# Mutating an antibody Fv against a DUF3310 domain-containing protein

The target, a DUF3310 domain-containing protein or one domain of it, has the sequence: MSVDLVNNPPHYSAFGFESLELLEKVFNLMPEKNMIFYIGNALKYSIRSKFKGNEIQDLKKIEFYIKRCSKLISEDFKIFESKEIMCYLTKISEKDFKLFLLINDIIHFALNPSQRNYNAVENHIKKYIRERI

The starting antibody Fv has the sequence: VH: EVQLLESGGGLVQPGGSLRLSCAASGFTFSYYSMSWVRQAPGKGLEWVSAIRGSGGKTYYADSVKGRFTISRDNSKNTLYLQMNSLRAEDTAVYYCVKDLNDGSSWPTGSFDSWGRGTTVTVSS VL: QSVLTQPPSVSEAPGQRVTIACSGSSSNIGLLGVSWYQQLPGKAPTLLIYYARLRASGVSDRFSGSKSGTSASLAISGLQSEDEADYYCAADDLSENAVVFGGGTKVTVL

Structure prediction before any mutation:
């Protein structure tokens, strides 16, 4: 039995919710389940990037995990109900609007993993990192 | 370039029906939510109805529920609004609008492309 | 019916700054999907601002948006005669309605 929650507990985000709550909502709606590990790590590092003093390293990990999705791109279209995700993103936007924009692009790609949305996320991550150097 | 061209407006008596069409081009039509927004003469904008990219979900303003039906034909890149039991207060220019949202996530309420509109006049 | 409240009109001299307030609730303006539209006389509306703060492609940086709580604001700096138009806020709403509009604000350049 895994004890991952004991050895690596969910981080309580500065945004007023546990990051796992948002991740679980996103995972339930993802059309490509084989991306869950990569998207989960990308979102985890996005949410915590401001708290560890290693922001650039965490941002480069986000870029790494998103790039691992490049061979999993799908042009399938899905319809999703995401009121809860909207509420979580609102909380993020109130504390850090630029981070909200990055997380929003990651989630849009996770929910619709097209080449267009992949390119948008990849370009955004590079811009976001450039602005912190 | 995104183009949206409405048609089917006209003069109709109260209780009558009209069917509006919107021909879409310049984007992958089935990926995007579409809406109808109307504007009565000299008045503001009023959202009327929306439909998700696949056509599986529809939404209506309370003022038109039960009377109007939004639909789409993704093979023809066409959005429709069937308007039944028309009333004088339905008199407006009707705009076909494209949502910025690509239809896979929450609505943003951001209409990045608008048609020129088609006029519906309901008069006795 | 206007769910969002805007002033009916504002006026200012050329080169000055105007702001337009848009008041709503936690179910609409208090969330992400706030947008602003310009409608020139006799024309269809065009998108100026989305996510409360982002300019649409091709929109002058004289236009800026902001939000605090359940109130949003559009600012037009360096006011020009070409800015005479009606301006509408809109918001994504978690209720049965998908989108709600303000009543519109007529901007007059003195």
């Amino acid at each position: 039995m895994s004890v991952d929650l004991v050895n690596n507990p969910p981080h309580y985000s500065a945004f007023g919710f546990e990051s796992l709550e948002l991740l679980e909502k996103v995972f339930n709606l993802m059309p490509e389940k084989n991306m869950i590990f990569y998207i989960g790590n990308a979102l985890k590092y996005s949410i915590r990037s401001k708290f560890k003093g290693n922001e650039i390293q965490d941002l480069k990990k986000i870029e790494f995990y998103i790039k691992r999705c490049s061979k999993l791109i799908s042009e399938d279209f899905k319809i999703f109900e995401s009121k809860e995700i909207m509420c979580y993103l609102t909380k993020i936007s109130e504390k850090d609007f630029k981070l909200f924009l990055l997380i929003n692009d990651i989630i849009h790609f996770a929910l619709n993993p097209s080449q267009r949305n992949y390119n948008a996320v990849e370009n955004h991550i590079k811009k976001y990192i450039r602005e912190r150097i | 370039e995104v183009q949206l061209l409405e048609s089917g407006g006209g003069l109709v008596q109260p209780g009558g029906s009209l069917r509006l069409s919107c021909a879409a081009s310049g984007f992958t039509f089935s990926y995007y939510s579409m809406s109808w927004v109307r504007q009565a003469p000299g008045k503001g904008l009023e959202w009327v109805s929306a439909i998700r990219g696949s056509g599986g979900k529809t939404y209506y303003a309370d003022s038109v529920k039960g009377r109007f039906t939004i639909s789409r034909d993704n093979s023809k890149n066409t959005l429709y609004l069937q308007m039944n039991s028309l009333r004088a207060e339905d008199t407006a220019v009707y705009y076909c609008v494209k949502d910025l949202n690509d239809g896979s996530s929450w609505p943003t309420g951001s209409f990045d492309s608008w048609g020129r509109g088609t006029t519906v006049t309901v008069s006795s | 019916q206007s769910v969002l409240t805007q002033p009916p009109s504002v006026s200012e001299a050329p080169g000055q700054r105007v702001t337009i307030a848009c008041s709503g609730s936690s179910s609409n303006i208090g969330l992400l999907g706030v947008s602003w539209y310009q409608q020139l006389p006799g024309k269809a509306p065009t998108l100026l601002i989305y996510y409360a703060r982002l300019r649409a492609s091709g929109v002058s940086d004289r236009f800026s948006g902001s939000k605090s709580g359940t109130s949003a604001s559009l600012a037009i700096s360096g006011l020009q005669s070409e800015d005479e138009a009606d301006y509408y806020c809109a918001a994504d709403d978690l209720s049965e309605n998908a989108v709600v509009f303000g009543g519109g604000t007529k901007v007059t350049v003195l």

The site combines a target loop, including Phe77, Ile79, Phe80 and Glu81, with helices that present hydrophobic residues such as Met86, Phe97 and Phe100 and polar ones such as Lys83, Asn104, Asp105, His108 and Arg116. Binder residues are marked HC (heavy chain) or LC (light chain), and unmarked residues belong to the target. Numbering is sequential along each chain.

No binder here has been made or assayed; structures and outcomes alike are computed. Each step is compared with the parent sequence, meaning the best design up to that point.

## 1. HC Tyr31→Lys

Checked in silico, HC Tyr31→Lys looks like a downgrade. The tyrosine rests against Phe77, and lysine probably cannot replace that aromatic contact, although the variant has no reliable pose to confirm this. The parent sequence is kept.

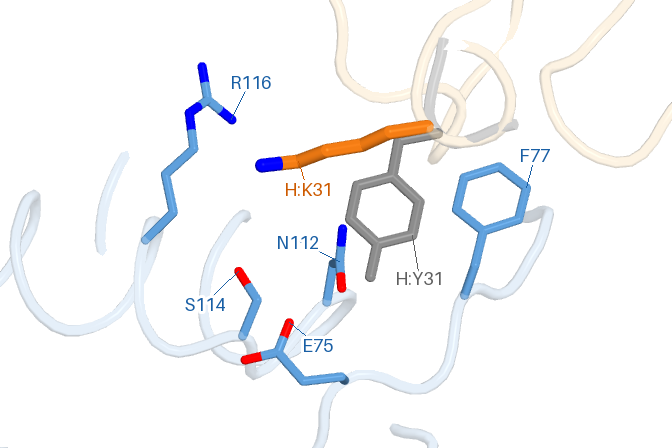
HC Tyr31→Lys is laid onto the earlier pose, with the old side chain gray, the new one orange, and target residues including Phe77 and Arg116 blue. Each close-up shows one of several predicted models, with close polar atoms joined by dashes; the text follows the consensus of the predictions, so the two can differ.

## 2. LC Leu31→Phe + LC Arg53→Thr + LC Leu54→Phe

These mutations yield a binder predicted to grip the target far less firmly than the parent sequence, and they are discarded. LC Leu31 lies against Met86 and Thr90, LC Arg53 against Phe97, and LC Leu54 against Phe97 and Leu101. Reshaping so much of this packing may spoil the fit, but the variant cannot be placed with confidence and no single mutation can be blamed.

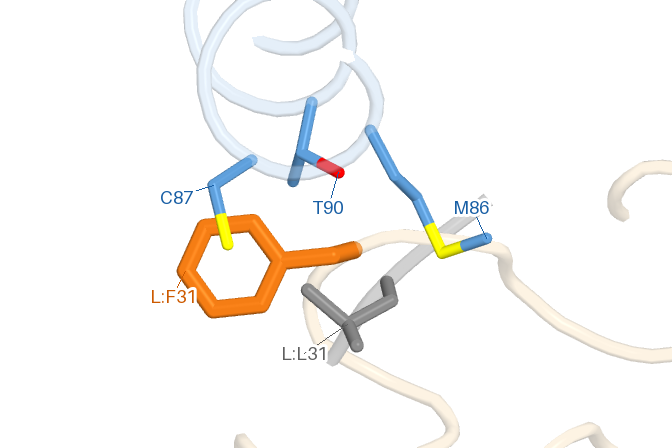
LC Leu31→Phe is laid onto the earlier pose beside Met86, Cys87 and Thr90.

## 3. LC Arg53→Asn

Bearing LC Arg53→Asn, the binder is predicted to bind far less strongly, so the arginine stays. Its long chain and flat, charged tip suit the aromatic ring of Phe97, against which it lies. The variant's pose is uncertain, but asparagine is plausibly too short to cover that ring.

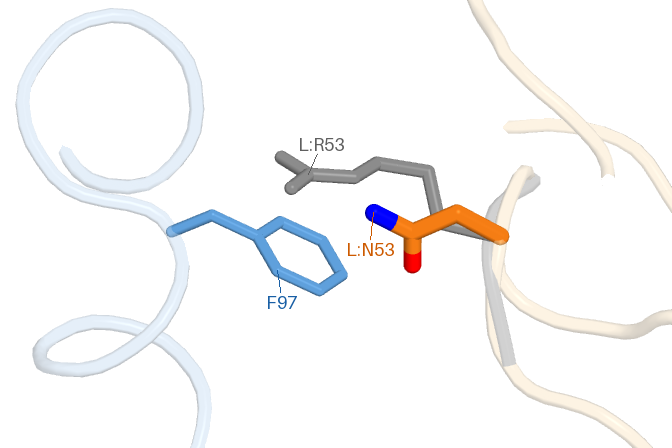
LC Arg53→Asn is laid onto the earlier pose beside Phe97.

## 4. HC Gly53→Ser + LC Leu32→Pro + LC Tyr51→Pro

In the model, this combination looks like a large downgrade and is dropped. HC Gly53 only grazes Ile79, whereas LC Leu32 nestles among Met86, Leu89, Thr90 and Phe100, and LC Tyr51 meets Phe100 and hydrogen-bonds to Asn104. No dependable pose emerges, but the prolines probably sacrifice these contacts and may distort their loops.

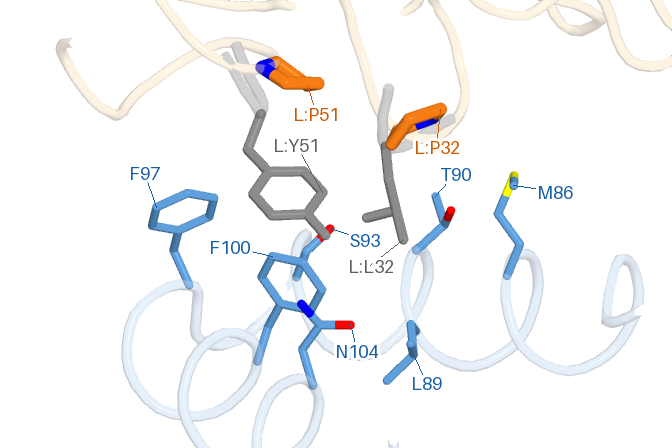
LC Leu32→Pro + LC Tyr51→Pro are laid onto the earlier pose near Met86, Phe100 and Asn104.

## 5. HC Arg52→Lys + HC Tyr59→Phe + LC Tyr51→Asp

This set yields a binder expected to hold the target far less firmly, and the parent sequence stands. HC Arg52 contacts Ile79, and HC Tyr59 hydrogen-bonds to Glu81 through a hydroxyl that phenylalanine lacks. LC Asp51 would put a charge where a ring meets Phe100. Any of these changes could contribute, and the variant's pose is unresolved.

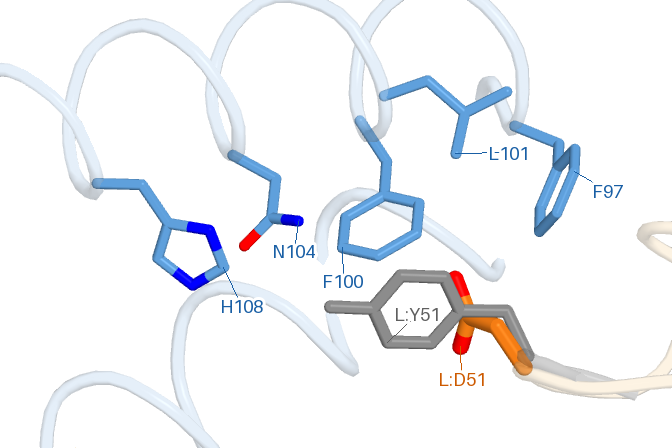
LC Tyr51→Asp is laid onto the earlier pose near Phe97, Phe100 and Asn104.

## 6. HC Asn101→Arg

With HC Asn101→Arg, the binder is predicted to bind more strongly, and the mutation enters the parent sequence. The asparagine has no persistent target contact, while the longer arginine just reaches Asn104 and His108. Such light contacts hardly explain the gain, though a positive charge may suit the nearby Asp105.

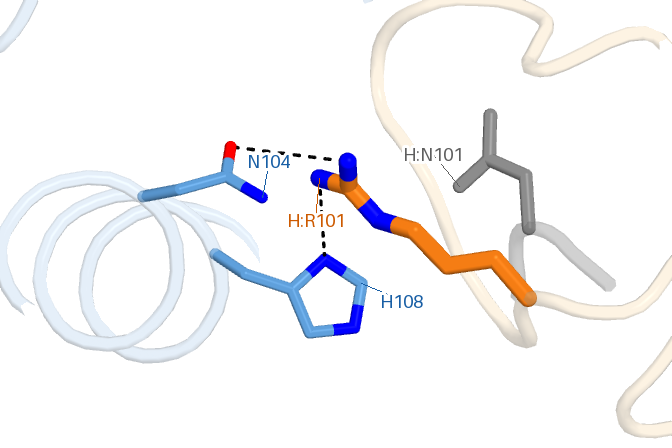
HC Asn101→Arg is shown with Asn104 and His108.

## 7. HC Arg52→Leu + LC Leu31→Asn

Assessed computationally, this pair looks like an upgrade, and both mutations are carried forward. HC Leu52 gives up the arginine's contact and salt bridge with Glu81 but stays against Ile79, a natural partner for an aliphatic side chain. LC Leu31 brushes Met86, Cys87 and Thr90, and its replacement brushes only Thr90. Elsewhere, LC Asn97 gains a hydrogen bond to Lys83, while HC Trp106 loses its packing with Ile85 and Ile107. This mixed exchange singles out neither mutation.

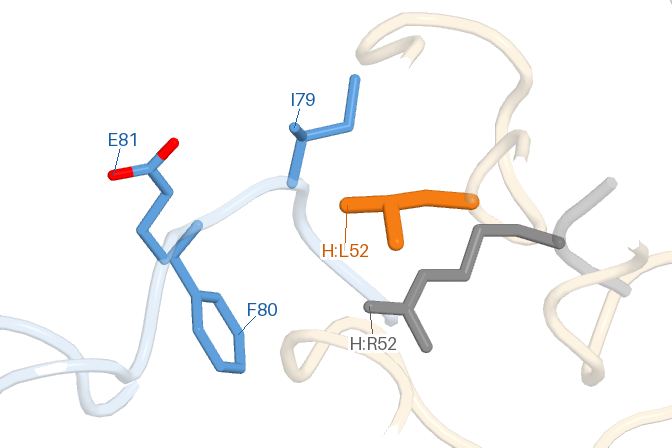
HC Arg52→Leu is shown with Ile79, Phe80 and Glu81.

## 8. HC Tyr32→His + HC Asp102→Gln + LC Leu94→Gly

These mutations give a far weaker predicted grip than the parent sequence and are rejected. HC Asp102 forms a salt bridge with Arg116, hydrogen-bonds to His108 and touches Phe77, whereas the neutral glutamine lies against Ile79. The hydrogen bonds from HC Tyr32 to Arg116 and from the LC Leu94 backbone to Lys83 also disappear. The pose shifts, and HC Arg101 trades the salt bridge it now makes with Asp105 for one with Glu81. The lost polar contacts probably help hold the binder in register.

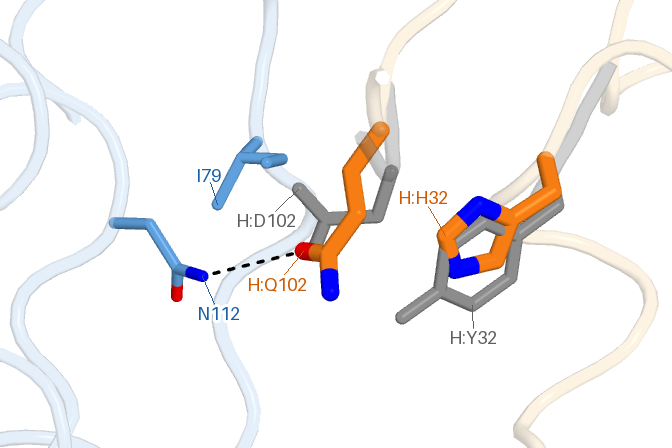
HC Asp102→Gln + HC Tyr32→His are shown with Ile79 and Asn112, the old binder laid onto the new pose.

## 9. HC Lys57→Ile + LC Asn97→Trp

Carrying this pair, the binder is expected to bind less strongly, so neither mutation is kept. The salt bridge from HC Lys57 to Glu81 gives way to isoleucine contact with Ile79. LC Trp97 lies against Glu81 and Lys83 without the asparagine's hydrogen bond to the latter. These charged target residues seem to prefer polar partners to added bulk.

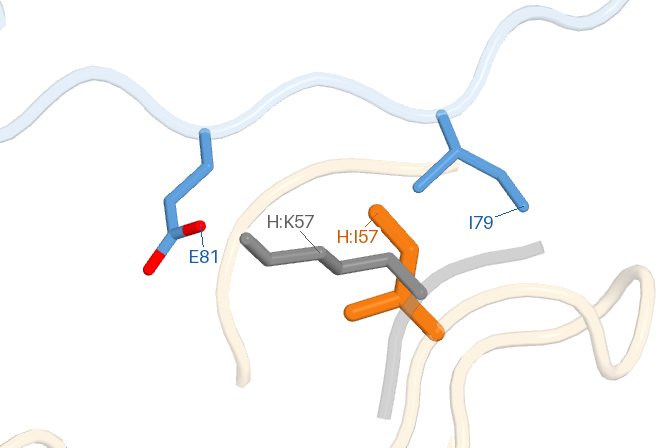
HC Lys57→Ile is shown with Ile79 and Glu81.

## 10. HC Arg101→Glu + HC Ser104→Thr

In silico, this pair looks like a downgrade and is set aside. HC Arg101 pairs with Asp105 and rests on His108, whereas glutamate only skims Asn104 and His108. HC Thr104 adds faint contacts with Phe80 and His108 to the serine's with Ile79, and LC Tyr51 loses its hydrogen bond to Asn104. The missing polar interactions are a plausible cause.

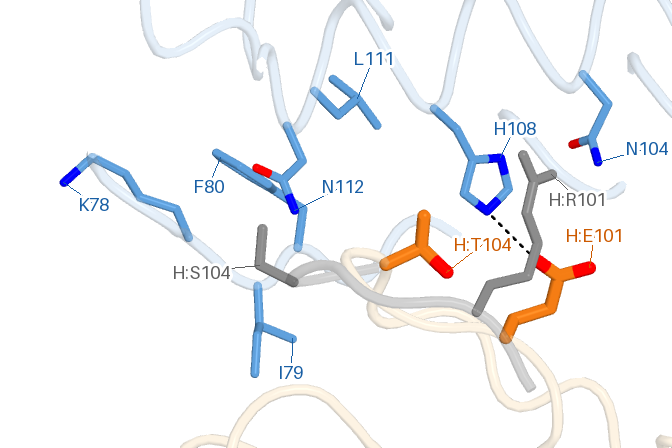
HC Ser104→Thr + HC Arg101→Glu are shown with Ile79, Phe80, Asn104 and His108.

## 11. HC Gly103→Ala + LC Leu32→Tyr + LC Leu54→Asn

This combination yields a binder modelled to grip far less firmly, leaving the parent sequence unchanged. LC Leu32 sits among Met86, Leu89 and Phe100, but the larger tyrosine lies along Lys83, Met86 and Cys87, hydrogen-bonding to the Lys83 backbone. LC Asn54 meets Phe97 instead of Leu101, and HC Ala103 keeps only a glancing contact with His108. The pose shifts, parting HC Tyr32 from Arg116 and HC Arg101 from Asp105 and His108, losses that apparently outweigh the new contacts.

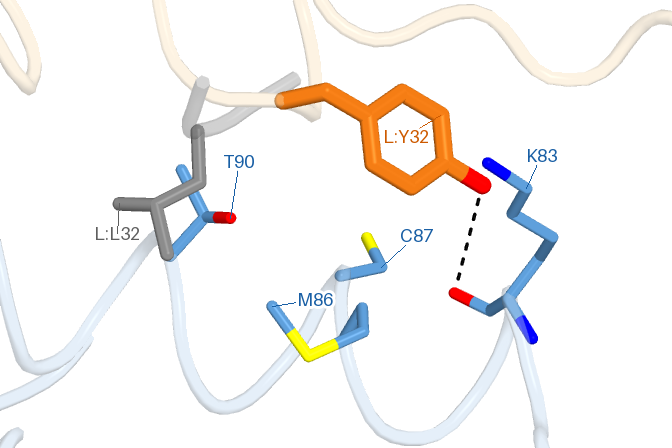
LC Leu32→Tyr is shown with Lys83, Met86, Cys87 and Thr90, the old binder laid onto the new pose.

## 12. HC Arg101→Gln + HC Ser104→Thr

Bearing these mutations, the binder is predicted to bind far less strongly, and both are dropped. Glutamine touches and hydrogen-bonds to His108 but cannot form the Asp105 salt bridge, while the threonine merely grazes Ile79 and Phe80. The contacts do not explain why glutamine fares worse than the negatively charged glutamate of step 10.

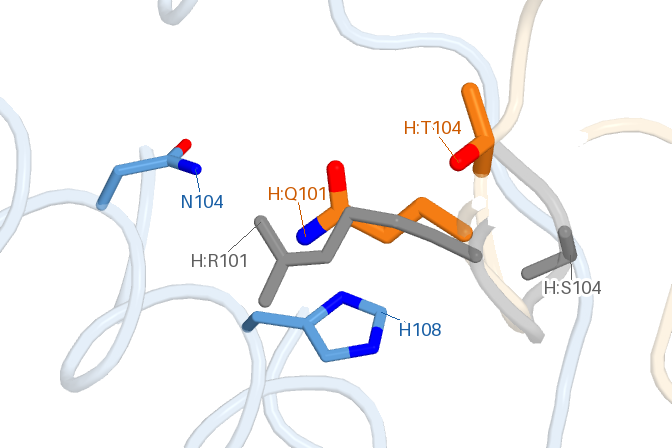
HC Ser104→Thr + HC Arg101→Gln are shown with Asn104 and His108, the old binder laid onto the new pose.

## 13. HC Ser104→Ala + LC Leu32→Asp

By computation, this pair looks like a large downgrade and is not retained. HC Ala104 settles against Phe80, where the serine only brushes Ile79. LC Asp32 hydrogen-bonds to Ser93 but abandons Met86, Leu89 and Phe100. Replacing the cover of this hydrophobic patch with a charge is the likelier cost, although it is not tested alone.

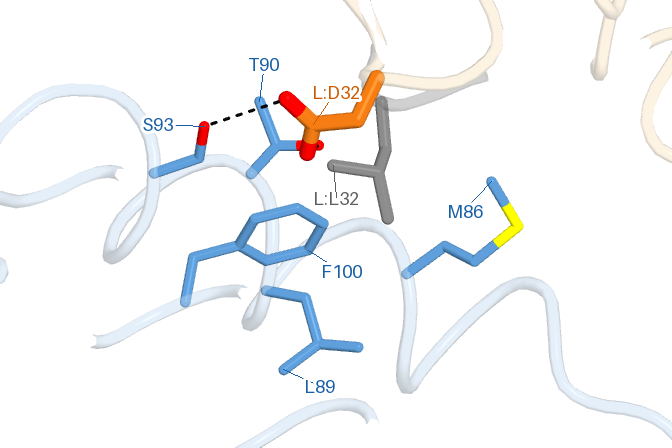
LC Leu32→Asp is shown with Met86, Leu89, Ser93 and Phe100.

## 14. HC Arg101→Met

HC Arg101→Met yields a binder predicted to hold the target far less firmly, so arginine remains. Methionine preserves the His108 contact but loses the Asp105 salt bridge. Meanwhile, LC Leu32 leaves Leu89 and HC Trp106 reaches Glu81. This isolated mutation suggests that touching His108 is insufficient: of the residues tried here, only arginine also pairs with Asp105.

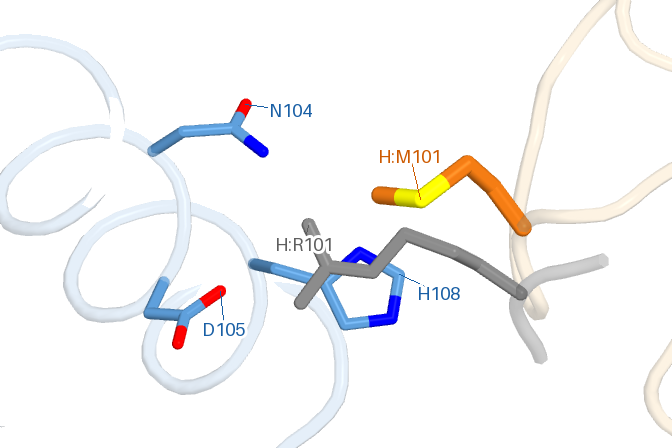
HC Arg101→Met is shown with Asn104, Asp105 and His108.

## 15. HC Asp99→Glu + HC Ser105→Phe + LC Gly33→Phe

With these mutations, the binder is expected to bind more strongly and becomes the parent sequence. HC Phe105 extends the serine's contact with Phe80 to Leu111 and Asn112. LC Phe33 covers Met86, Thr90, Ser93 and Phe100, where glycine makes no lasting contact. HC position 99 has no stable target contact before or after.

LC Leu32 relinquishes Leu89 and Phe100, and LC Leu94 its backbone hydrogen bond to Lys83. In return, the LC Asn31 backbone bonds to Thr90, and salt bridges join LC Lys67 to Glu94 and LC Asp92 to Lys83. The new rings plausibly fill unused space, but the gain belongs to the set as a whole.

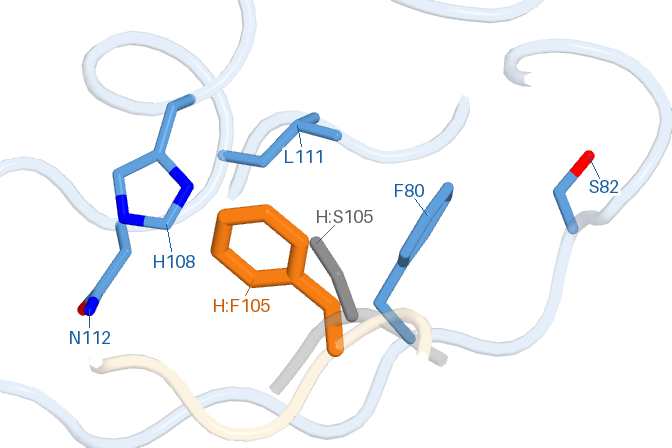
HC Ser105→Phe is shown with Phe80, His108, Leu111 and Asn112.

## 16. HC Leu52→Arg + HC Gly103→Asp

Checked in silico, this pair looks like a downgrade and is discarded. Arginine keeps the Ile79 contact and restores the Glu81 salt bridge, and aspartate presses on Phe77, which glycine only skims. HC Ser104 also gains a hydrogen bond to Asn117. However, His108 loses its packing with HC Arg101 and its hydrogen bond with the HC Asp102 backbone, which may matter more.

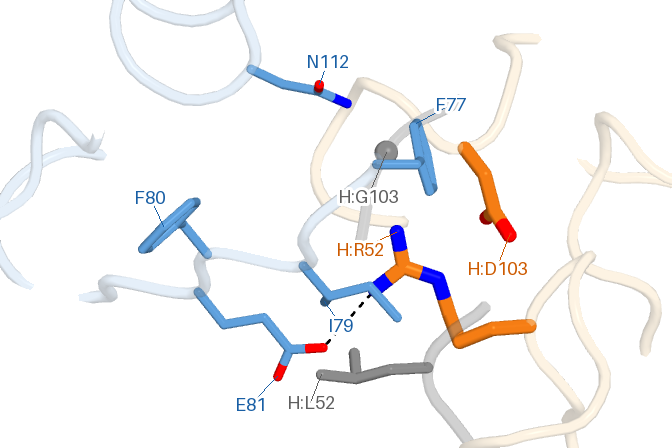
HC Gly103→Asp + HC Leu52→Arg are shown with Phe77, Ile79 and Glu81.

## The resulting design and the target's preferences

The best design comes from step 15 and has the sequence: VH: EVQLLESGGGLVQPGGSLRLSCAASGFTFSYYSMSWVRQAPGKGLEWVSAILGSGGKTYYADSVKGRFTISRDNSKNTLYLQMNSLRAEDTAVYYCVKELRDGSFWPTGSFDSWGRGTTVTVSS VL: QSVLTQPPSVSEAPGQRVTIACSGSSSNIGNLFVSWYQQLPGKAPTLLIYYARLRASGVSDRFSGSKSGTSASLAISGLQSEDEADYYCAADDLSENAVVFGGGTKVTVL

It carries HC Arg52→Leu + HC Asp99→Glu + HC Asn101→Arg + HC Ser105→Phe + LC Leu31→Asn + LC Gly33→Phe. It is predicted to bind far better than the starting Fv, and its interface is modelled with confidence.

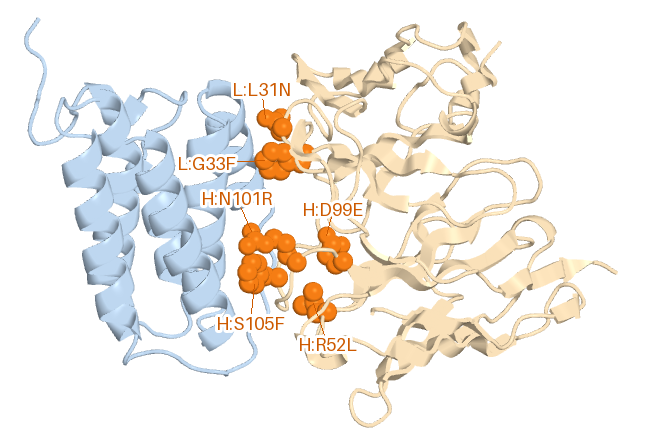
The final complex is shown with the target pale blue, the binder pale orange, and side chains that differ from the start as orange spheres.

The predictions favor matched polar partners around His108. Arginine at HC 101, facing Asp105, has the clearest support, since single mutations isolate it. Grouped mutations support HC Asp102 and HC Tyr32 opposite Arg116, and HC Lys57 and HC Tyr59 opposite Glu81. In the final model, LC Asp92 and LC Lys67 add charge pairs with Lys83 and Glu94.

They also favor broad cover of the hydrophobic surfaces: HC Leu52 on Ile79, aromatic HC Phe105 and HC Trp106 around Leu111, LC Leu32 and LC Phe33 over Met86, LC Tyr51 on Phe100, and the long LC Arg53 along Phe97.

They disfavor replacing HC Arg101, shortening LC Arg53 and putting lysine at HC 31. Combinations with proline, tyrosine or aspartate at LC 32, or proline or aspartate at LC 51, also fare poorly. New contacts appear most useful when they leave the network around Asp105, His108 and Arg116 intact.